The starting design is a nanobody set against a helix-turn-helix domain protein from Planctomycetia.

Target sequence: MEPSPTSLQLLTVPEVGERLKISTSAVYRLVESGRLSCHRIGNGRGVIRVSECDLREYLESCRQSRSTREPQAMVTRKPLRHLSA

Starting nanobody: QVQLVETGGGLVQAGGSLRLSCAASGRMSDFVAVAWFRQAPGTEREFVALILLDGDAFYADSVKGRFVISRDNDKNMAYLQMNSLKSEDTAIYYCGALRRSRSGWLDSEKKYDYWGQGTQVTVSS

Computed backbone of the complex, before any changes:
Amino acid sequence: MEPSPTSLQLLTVPEVGERLKISTSAVYRLVESGRLSCHRIGNGRGVIRVSECDLREYLESCRQSRSTREPQAMVTRKPLRHLSA
Amino acid sequence: QVQLVETGGGLVQAGGSLRLSCAASGRMSDFVAVAWFRQAPGTEREFVALILLDGDAFYADSVKGRFVISRDNDKNMAYLQMNSLKSEDTAIYYCGALRRSRSGWLDSEKKYDYWGQGTQVTVSS
């Protein structure tokens, strides 16, 4: 896959799951823990979209991991705001 | 540099329709997102709608079902079709564009790099 106009497109949670070969629940956990950066839209946690760059950064962080168990969540702050609905 | 110009504003009766246009001087396909915000006197700029490069669109609850955002990348245009207009839709409408894919909230005005000058929409009762 080349860096192209598609690198500007944002992936849905199911699409991220397909790319990483994990469940959508696992994608949500990665987002909530801060391991996977994302764009958000709407109320509460919002609708989540992930860029190709965000995904690449996550995968590179995994190359160094020898973890036999899931990494600890490193969430210290939530993405906090959306406009009132 | 990118310039955005809104057109299509005006005076319309409640229940009527209006279509706003946003013309970009650069390539529309270079924008991760294009959005419409609006501002009434004495208020902060409010999210109205956004559209992603793949065509997915998102709306504020107050306009959902009445407004339709679209983009035409070949013509470097984005549009906001406003139907069933109400007096509370009266505002200056601004087109914003996001070129860089930065994490954060896409319905926040602070997310957008480029803005037009705005076009006035006035809905009379």
């Amino acid at each position: 896959m080349e860096p192209s106009p598609t690198s500007l497109q944002l992936l849905t949670v199911p699409e991220v799951g397909e790319r990483l070969k994990i469940s959508t629940s696992a994608v949500y956990r990665l987002v909530e823990s801060g391991r996977l950066s994302c764009h958000r839209i709407g109320n509460g946690r919002g609708v989540i979209r992930v860029s190709e760059c965000d995904l690449r950064e996550y995968l590179e962080s995994c190359r160094q991991s020898r973890s036999t168990r899931e990494p600890q969540a490193m969430v210290t702050r939530k993405p906090l705001r959306h406009l009132s609905a | 540099q990118v310039q955005l110009v809104e057109t299509g504003g005006g005076l319309v009766q409640a229940g009527g329709s209006l279509r706003l246009s946003c013309a970009a001087s650069g390539r529309m396909s270079d924008f991760v997102a294009v959005a419409w915000f609006r501002q009434a006197p004495g208020t902060e700029r409010e999210f109205v709608a956004l559209i992603l490069l793949d065509g997915d669109a998102f709306y504020a609850d107050s306009v959902k079902g009445r407004f339709v955002i679209s983009r035409d990348n070949d013509k470097n245009m984005a549009y906001l079709q406003m139907n069933s207009l109400k007096s509370e839709d009266t505002a200056i409408y601004y087109c914003g564009a996001l070129r860089r894919s930065r994490s954060g909230w896409l319905d926040s005005e602070k997310k957008y790099d480029y803005w037009g000058q705005g076009t006035q929409v006035t809905v009379s009762s």

Residues are numbered sequentially along each chain, not by an antibody scheme. The binder's CDR3 loop runs along target residues 37 to 42, with Gly104 and Leu106 making backbone-to-backbone hydrogen bonds. In CDR2, Asp56 forms a salt bridge with target Arg49, while hydrophobic side chains from CDR1 and CDR2 meet target Leu8, Leu10, Ile41 and Val47.

All structures and outcomes here are computed rather than measured. Every substitution is in the binder and is made on the running best.

## Variant 1

Binder Leu52 rests against target Leu10 and Arg49, and Asp107 hydrogen-bonds to the backbone of target Gly42. Are p.Leu52Trp and p.Asp107Asn likely to strengthen binding?

Result: Yes, likely, and both are carried forward. Trp52 also reaches target His39 and Ile41, while Asn107 keeps the hydrogen bond and adds contact with Ile41 and Gly42. The broad indole ring may cover the target's strands better, though neither substitution is tested alone.

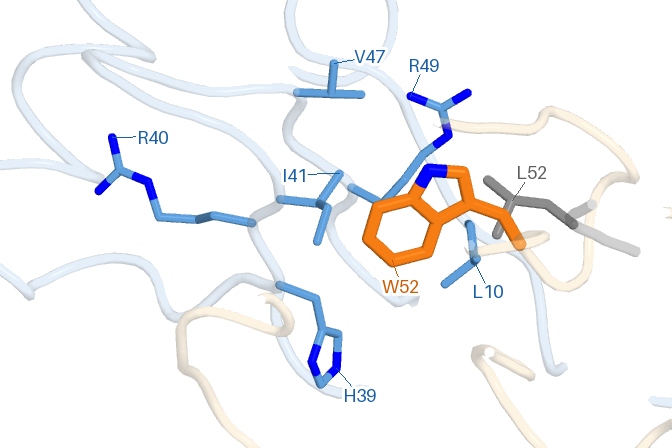
The p.Leu52Trp site (old side chain gray, new orange) with target Leu10, His39, Ile41 and Arg49 (blue). These views use one predicted model apiece and draw its polar contacts as dashes; a bond that most other predictions lack is treated as absent in the text.

## Variant 2

Binder Leu53 contacts target Leu8 and Leu10, and Gly104 bonds to the backbone of target Cys38 and Arg40. With p.Leu53Phe and p.Gly104Ser, is the nanobody predicted to hold on as well as before?

Result: No, far less well in the model, which finds no reliable placement. Either added bulk at 53 or a side chain crowding the backbone pairing at 104 could be responsible.

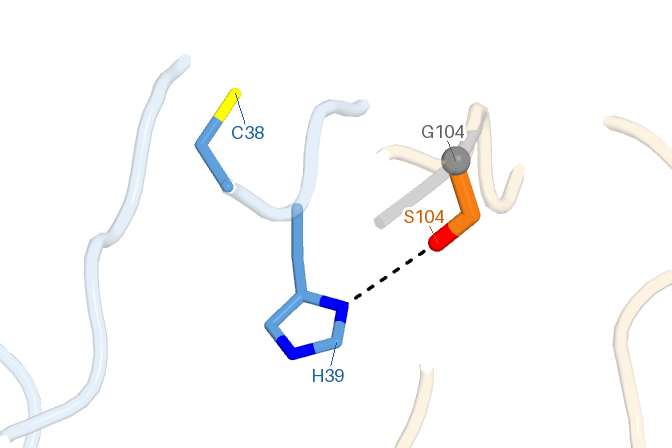
The p.Gly104Ser site with target Cys38 and His39.

## Variant 3

Binder Ser103 lies against target Ser37. Is predicted binding preserved, improved or reduced following p.Ser103Arg?

Result: Improved in the prediction, and this becomes the running best. Arg103 contacts target Ser37 and Cys38 and forms salt bridges with target Asp54 and Glu57. Its length and positive charge probably let it use an acidic helix that serine cannot reach.

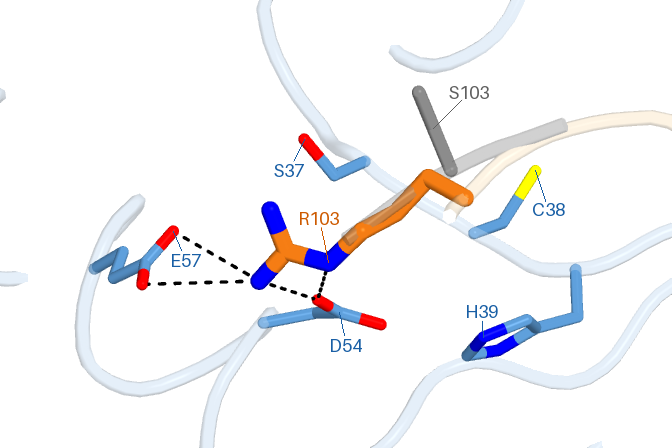
The p.Ser103Arg site with target Ser37, Cys38, Asp54 and Glu57.

## Variant 4

Binder Asp30 only grazes target Leu8, as Ser101 does target His39. Are p.Asp30Gly and p.Ser101Pro bad news for predicted binding?

Result: Yes, modelled binding suffers badly, and the docking becomes uncertain. Such faint contacts do not explain this. Glycine loosens a backbone and proline restricts it, so altered loop shape is a possibility.

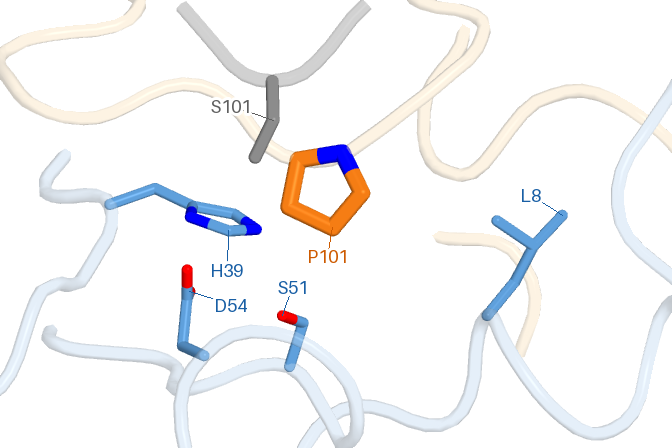
The p.Ser101Pro site with target Leu8, His39, Ser51 and Asp54.

## Variant 5

Binder Leu98, in CDR3, makes only marginal contact with target His39. How should the p.Leu98Gln variant rank against the running best in predicted binding?

Result: Below it, by the computation. Gln98 has the same marginal contact, so the interface offers no explanation. Leucine may help support the nanobody's own loop.

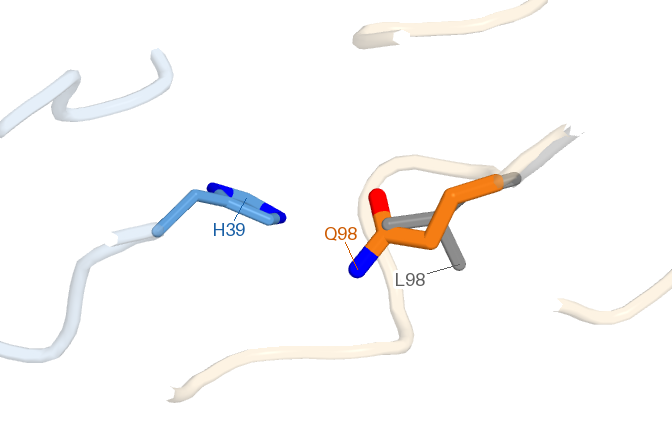
The p.Leu98Gln site with target His39.

## Variant 6

Binder Asp56 pairs with target Arg49, and Arg103 with target Asp54 and Glu57. Are p.Asp56Thr and p.Arg103Lys likely to strengthen binding?

Result: No, they probably weaken it greatly, and no dependable complex emerges. Threonine removes a negative charge, while lysine stays positive but lacks arginine's broad hydrogen-bonding tip. Either could matter.

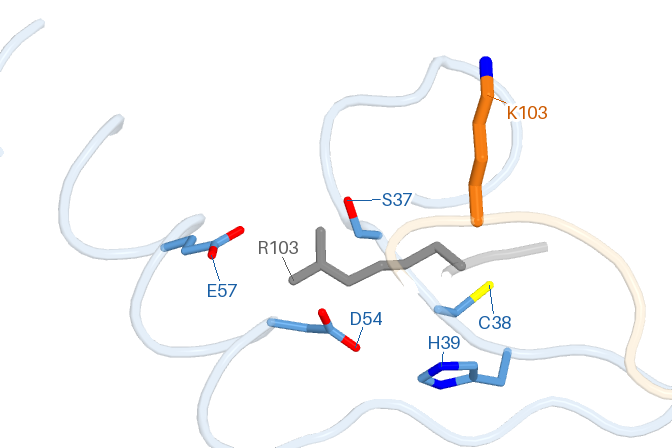
The p.Arg103Lys site, overlaid on the earlier design's pose, with target Ser37, Asp54 and Glu57.

## Variant 7

Binder Leu53 sits against target Leu8 and Leu10, and Gly104 pairs with the backbone of target Cys38 and Arg40. Does the variant with p.Leu53Gly and p.Gly104Lys keep its modelled grip?

Result: No, the predicted hold is far poorer and its position unclear. The pair removes a hydrophobic side chain and puts a long one where the backbones meet, and those effects cannot be separated.

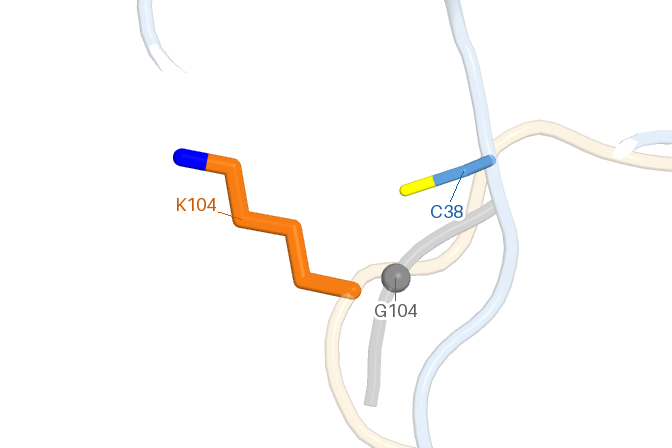
The p.Gly104Lys site with target Cys38.

## Variant 8

Binder Phe31 brushes target Leu8, and Arg100 has no consistent partner on the target. Do p.Phe31Leu and p.Arg100Thr preserve, improve or reduce predicted binding?

Result: Computed binding improves, and both are kept. Leu31 still only brushes Leu8, whereas Thr100 settles against Leu8 and hydrogen-bonds through its backbone to target His39. The new contacts suggest position 100 contributes, but its share is not isolated.

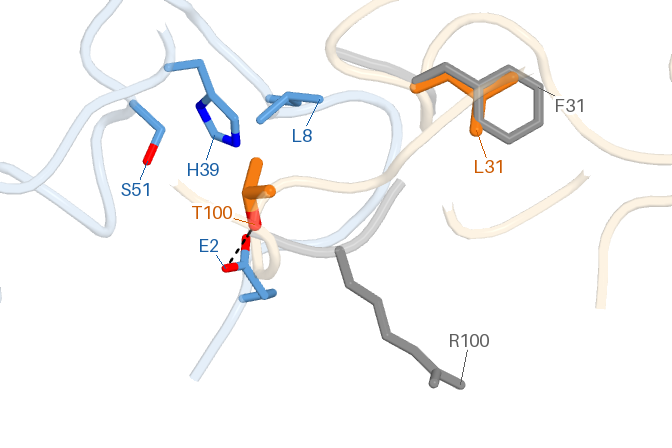
The p.Arg100Thr and p.Phe31Leu sites, with the old binder overlaid on the new pose, beside target Leu8, His39 and Ser51.

## Variant 9

Binder Val32, in CDR1, contacts target Leu10 and His39. Does p.Val32Met spell trouble for modelled binding?

Result: Yes, predicted binding falls. Met32 keeps those partners, but binder Leu50 loses target Ile41, Trp52 loses target Val47, and binder Asp54 loses a salt bridge it had formed with target Arg49. The longer side chain may nudge CDR2 out of place.

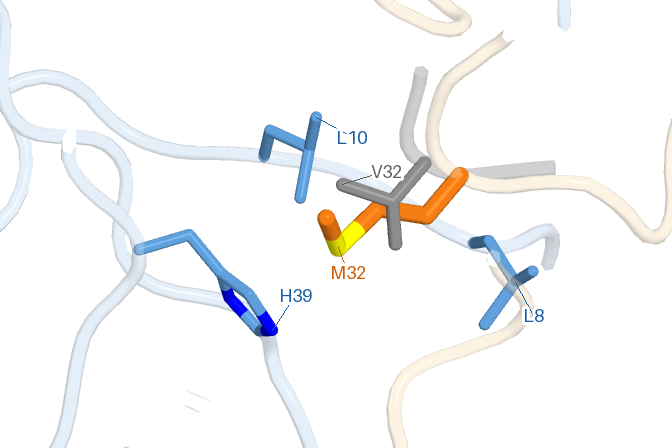
The p.Val32Met site with target Leu8, Leu10 and His39.

## Variant 10

Binder Thr100 touches target Leu8 and makes a backbone hydrogen bond to target His39. Where should p.Thr100Glu rank against the running best in predicted binding?

Result: Above it in the model, so it is carried forward. Glu100 keeps both interactions, reaches target Ser51 and Cys53, and hydrogen-bonds to Ser51. These gains apparently outweigh any repulsion from nearby target Asp54.

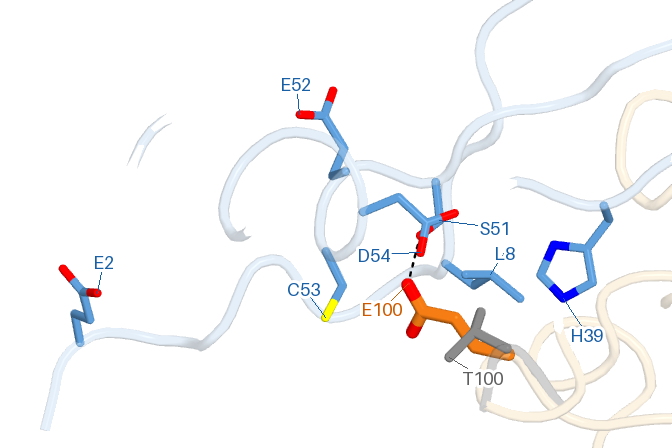
The p.Thr100Glu site with target Leu8, His39, Ser51, Cys53 and Asp54.

## Variant 11

Binder Trp105 lies across target Arg40, Ile41, Gly42 and Gly46. Is p.Trp105Asp likely to strengthen binding?

Result: No, it probably weakens it greatly. Asp105 only skims Arg40, Ile41 and Gly42, while binder Leu53 loses target Leu10 and Leu106 loses target His39. This glycine-rich turn seems to need a broad surface against it, which a small charged group cannot supply, even near an arginine.

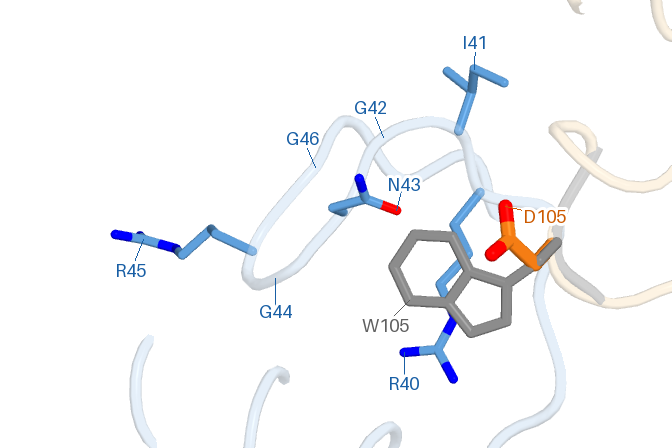
The p.Trp105Asp site with target residues Arg40 through Gly46.

## Variant 12

Binder Leu31 grazes target Leu8, and Val32 now rests on target His39. With p.Leu31Phe and p.Val32Ile, is the nanobody expected to hold on as well?

Result: No, its predicted hold is weaker. Phe31 stays peripheral, Ile32 adds target Leu8 and Leu10, and Arg103 gains target His39, but Trp52 loses target Arg40. Extra contacts do not guarantee a better fit. Bulk at 32 may disturb CDR2, though the restored phenylalanine could also contribute.

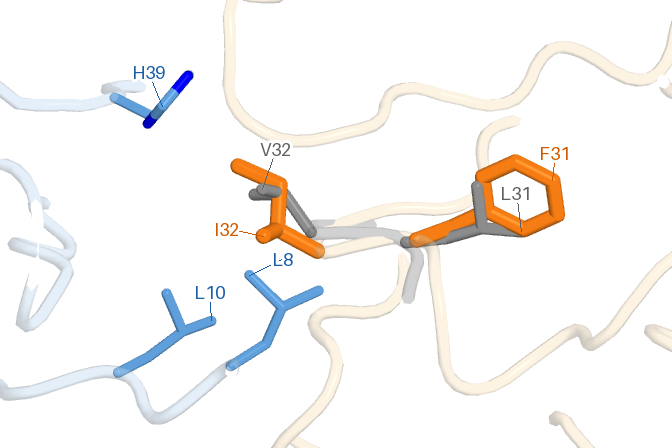
The p.Val32Ile and p.Leu31Phe sites with target Leu8, Leu10 and His39.

## Variant 13

Binder Val32 contacts target His39, and binder Asp54 pairs with target Arg49. Is modelled binding preserved, improved or reduced following p.Val32Asp and p.Asp54His?

Result: Greatly reduced in the prediction, with no trustworthy arrangement of the chains. Placing a charge near the target's leucines and removing the charge that faces Arg49 are both plausible costs.

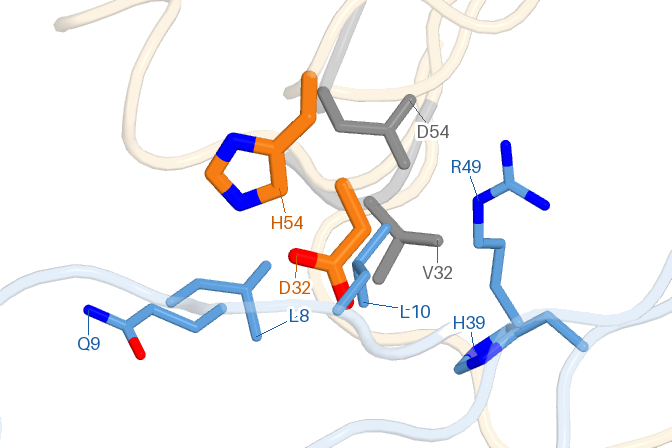
The p.Val32Asp and p.Asp54His sites, overlaid on the earlier design's pose, with target Leu10, His39 and Arg49.

## Variant 14

Binder Arg103 bridges to target Asp54 and Glu57, while Asn107 contacts target Ile41 and bonds to the Gly42 backbone. Are p.Arg103Lys and p.Asn107Val bad news for predicted binding?

Result: Yes, computed binding drops sharply, and the placement is unresolved. Valine's side chain cannot hydrogen-bond, which may matter. Lys103 again appears in a much poorer variant, but again with a companion, so its role remains unproven.

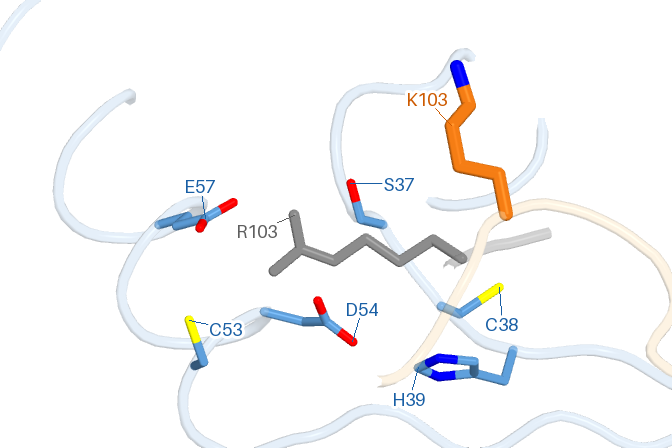
The p.Arg103Lys site, overlaid on the earlier design's pose, with target Cys38, Asp54 and Glu57.

## Variant 15

Binder Phe58 covers target Ile41, Gly42 and Val47, and Arg99 lightly touches target His39. How should p.Phe58Asp with p.Arg99Leu rank against the running best in predicted binding?

Result: Far below it in the model, with no convincing binding mode. Aspartate seems poorly suited to this hydrophobic patch, although an effect of Leu99 on CDR3 cannot be excluded.

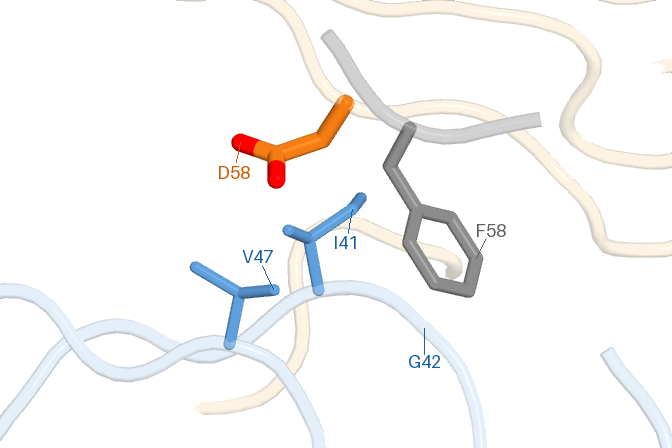
The p.Phe58Asp site with target Ile41, Gly42 and Val47.

## Variant 16

Binder Ser29 brushes target Leu8, and Arg102 makes a backbone hydrogen bond to target His39. Are p.Ser29Gly and p.Arg102Lys likely to strengthen binding?

Result: No, they are probably neutral, and the running best stands. Gly29 still brushes Leu8 and Lys102 keeps the bond, presumably because a backbone interaction does not require arginine's side chain.

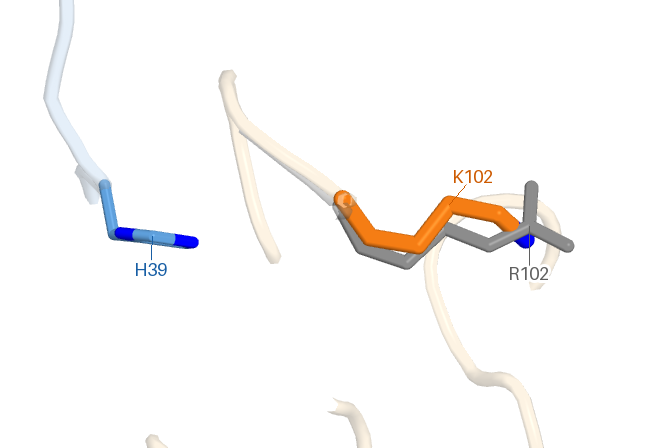
The p.Arg102Lys site with target His39.

## Variant 17

Binder Trp52 now spans target His39, Arg40, Ile41, Val47 and Arg49, while Gly104 pairs with the backbone of target Cys38 and Arg40. Does the modelled hold survive p.Trp52Leu and p.Gly104Asp?

Result: No, it is predicted to be far weaker, and the docking is unreliable. Leucine offers less surface, but the starting design docks with it. That casts suspicion on Asp104 without isolating it.

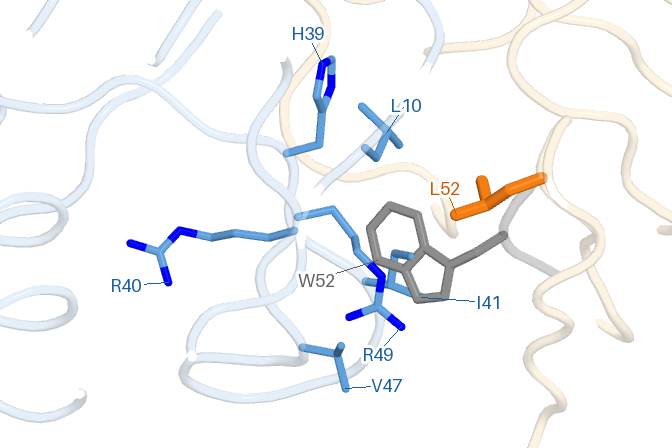
The p.Trp52Leu site with target His39, Arg40, Ile41, Val47 and Arg49.

## Variant 18

Binder Leu53 nestles against target Leu8 and Leu10. Is predicted binding preserved, improved or reduced following p.Leu53Phe alone?

Result: Greatly reduced in the computation, which cannot place the nanobody with confidence. Both residues are hydrophobic, so shape probably matters: a rigid ring may not fit where leucine does. This substitution could also account for Variant 2, leaving the effect of Ser104 open.

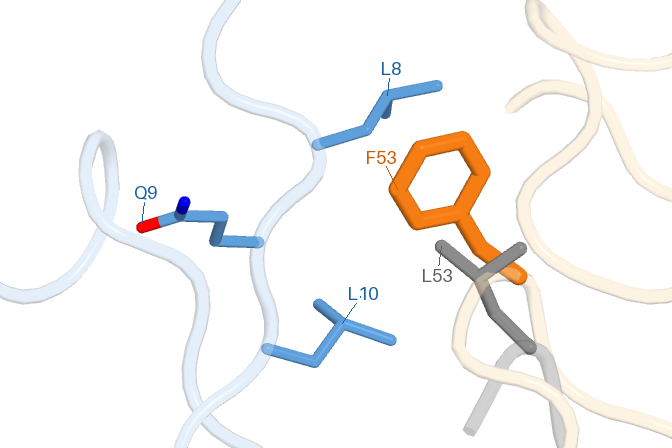
The p.Leu53Phe site with target Leu8, Gln9 and Leu10.

## Variant 19

Binder Val32 touches target His39, and Trp105 covers target Arg40, Ile41, Gly42 and Gly46. Do p.Val32Leu and p.Trp105Phe spell trouble for modelled binding?

Result: Yes, predicted binding suffers severely, with no well-defined complex. Both changes look conservative, but extra bulk at 32 and less surface at 105 each echo earlier losses, so either may contribute.

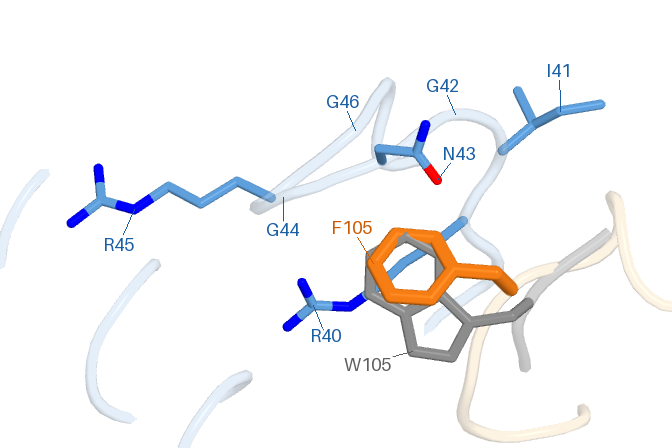
The p.Trp105Phe site with target residues Arg40 through Gly46.

## The final design and what the target wants

The overall best is Variant 10, which carries p.Phe31Leu, p.Leu52Trp, p.Arg100Glu, p.Ser103Arg and p.Asp107Asn. Its predicted binding is far better than that of the start, and its interface is modelled with confidence.

Final nanobody: QVQLVETGGGLVQAGGSLRLSCAASGRMSDLVAVAWFRQAPGTEREFVALIWLDGDAFYADSVKGRFVISRDNDKNMAYLQMNSLKSEDTAIYYCGALRESRRGWLNSEKKYDYWGQGTQVTVSS

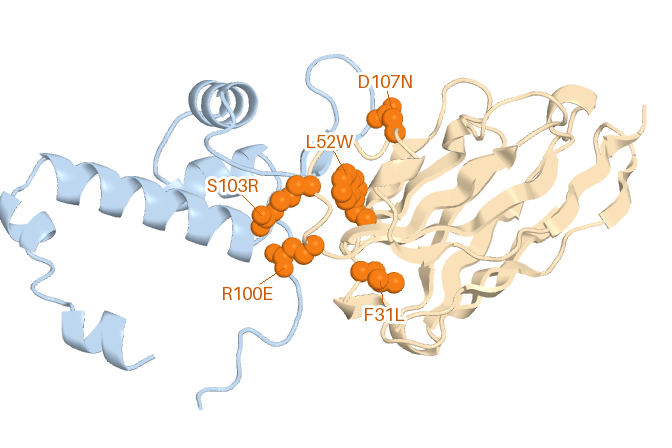
The final complex, with the target pale blue, the binder pale orange and side chains that differ from the start as orange spheres.

The predictions favor a CDR3 that pairs with the target's backbone at Cys38 and Arg40, through binder Gly104 and Leu106. Glycine is the cautious choice at 104, although its replacements are never tested alone. Single substitutions support three side chains in this loop: glutamate at 100 to reach target Ser51, arginine at 103 for target Asp54 and Glu57, and tryptophan at 105 to cover the turn after target Ile41. Asn107 adds a hydrogen bond to target Gly42.

Elsewhere the models favor closely fitted hydrophobic residues: a compact valine at binder position 32 beside target His39, and leucine at 53 against target Leu8 and Leu10. Evidence from paired substitutions also supports aromatic Trp52 and Phe58 over target Ile41 and Val47, and acidic binder Asp54 and Asp56 facing target Arg49.

The predictions argue against extra bulk at 32, phenylalanine at 53, glutamine at 98 and aspartate at 105. They also counsel caution with lysine at 103 and proline at 101, while binder positions 29 and 102 tolerate the mild changes tried.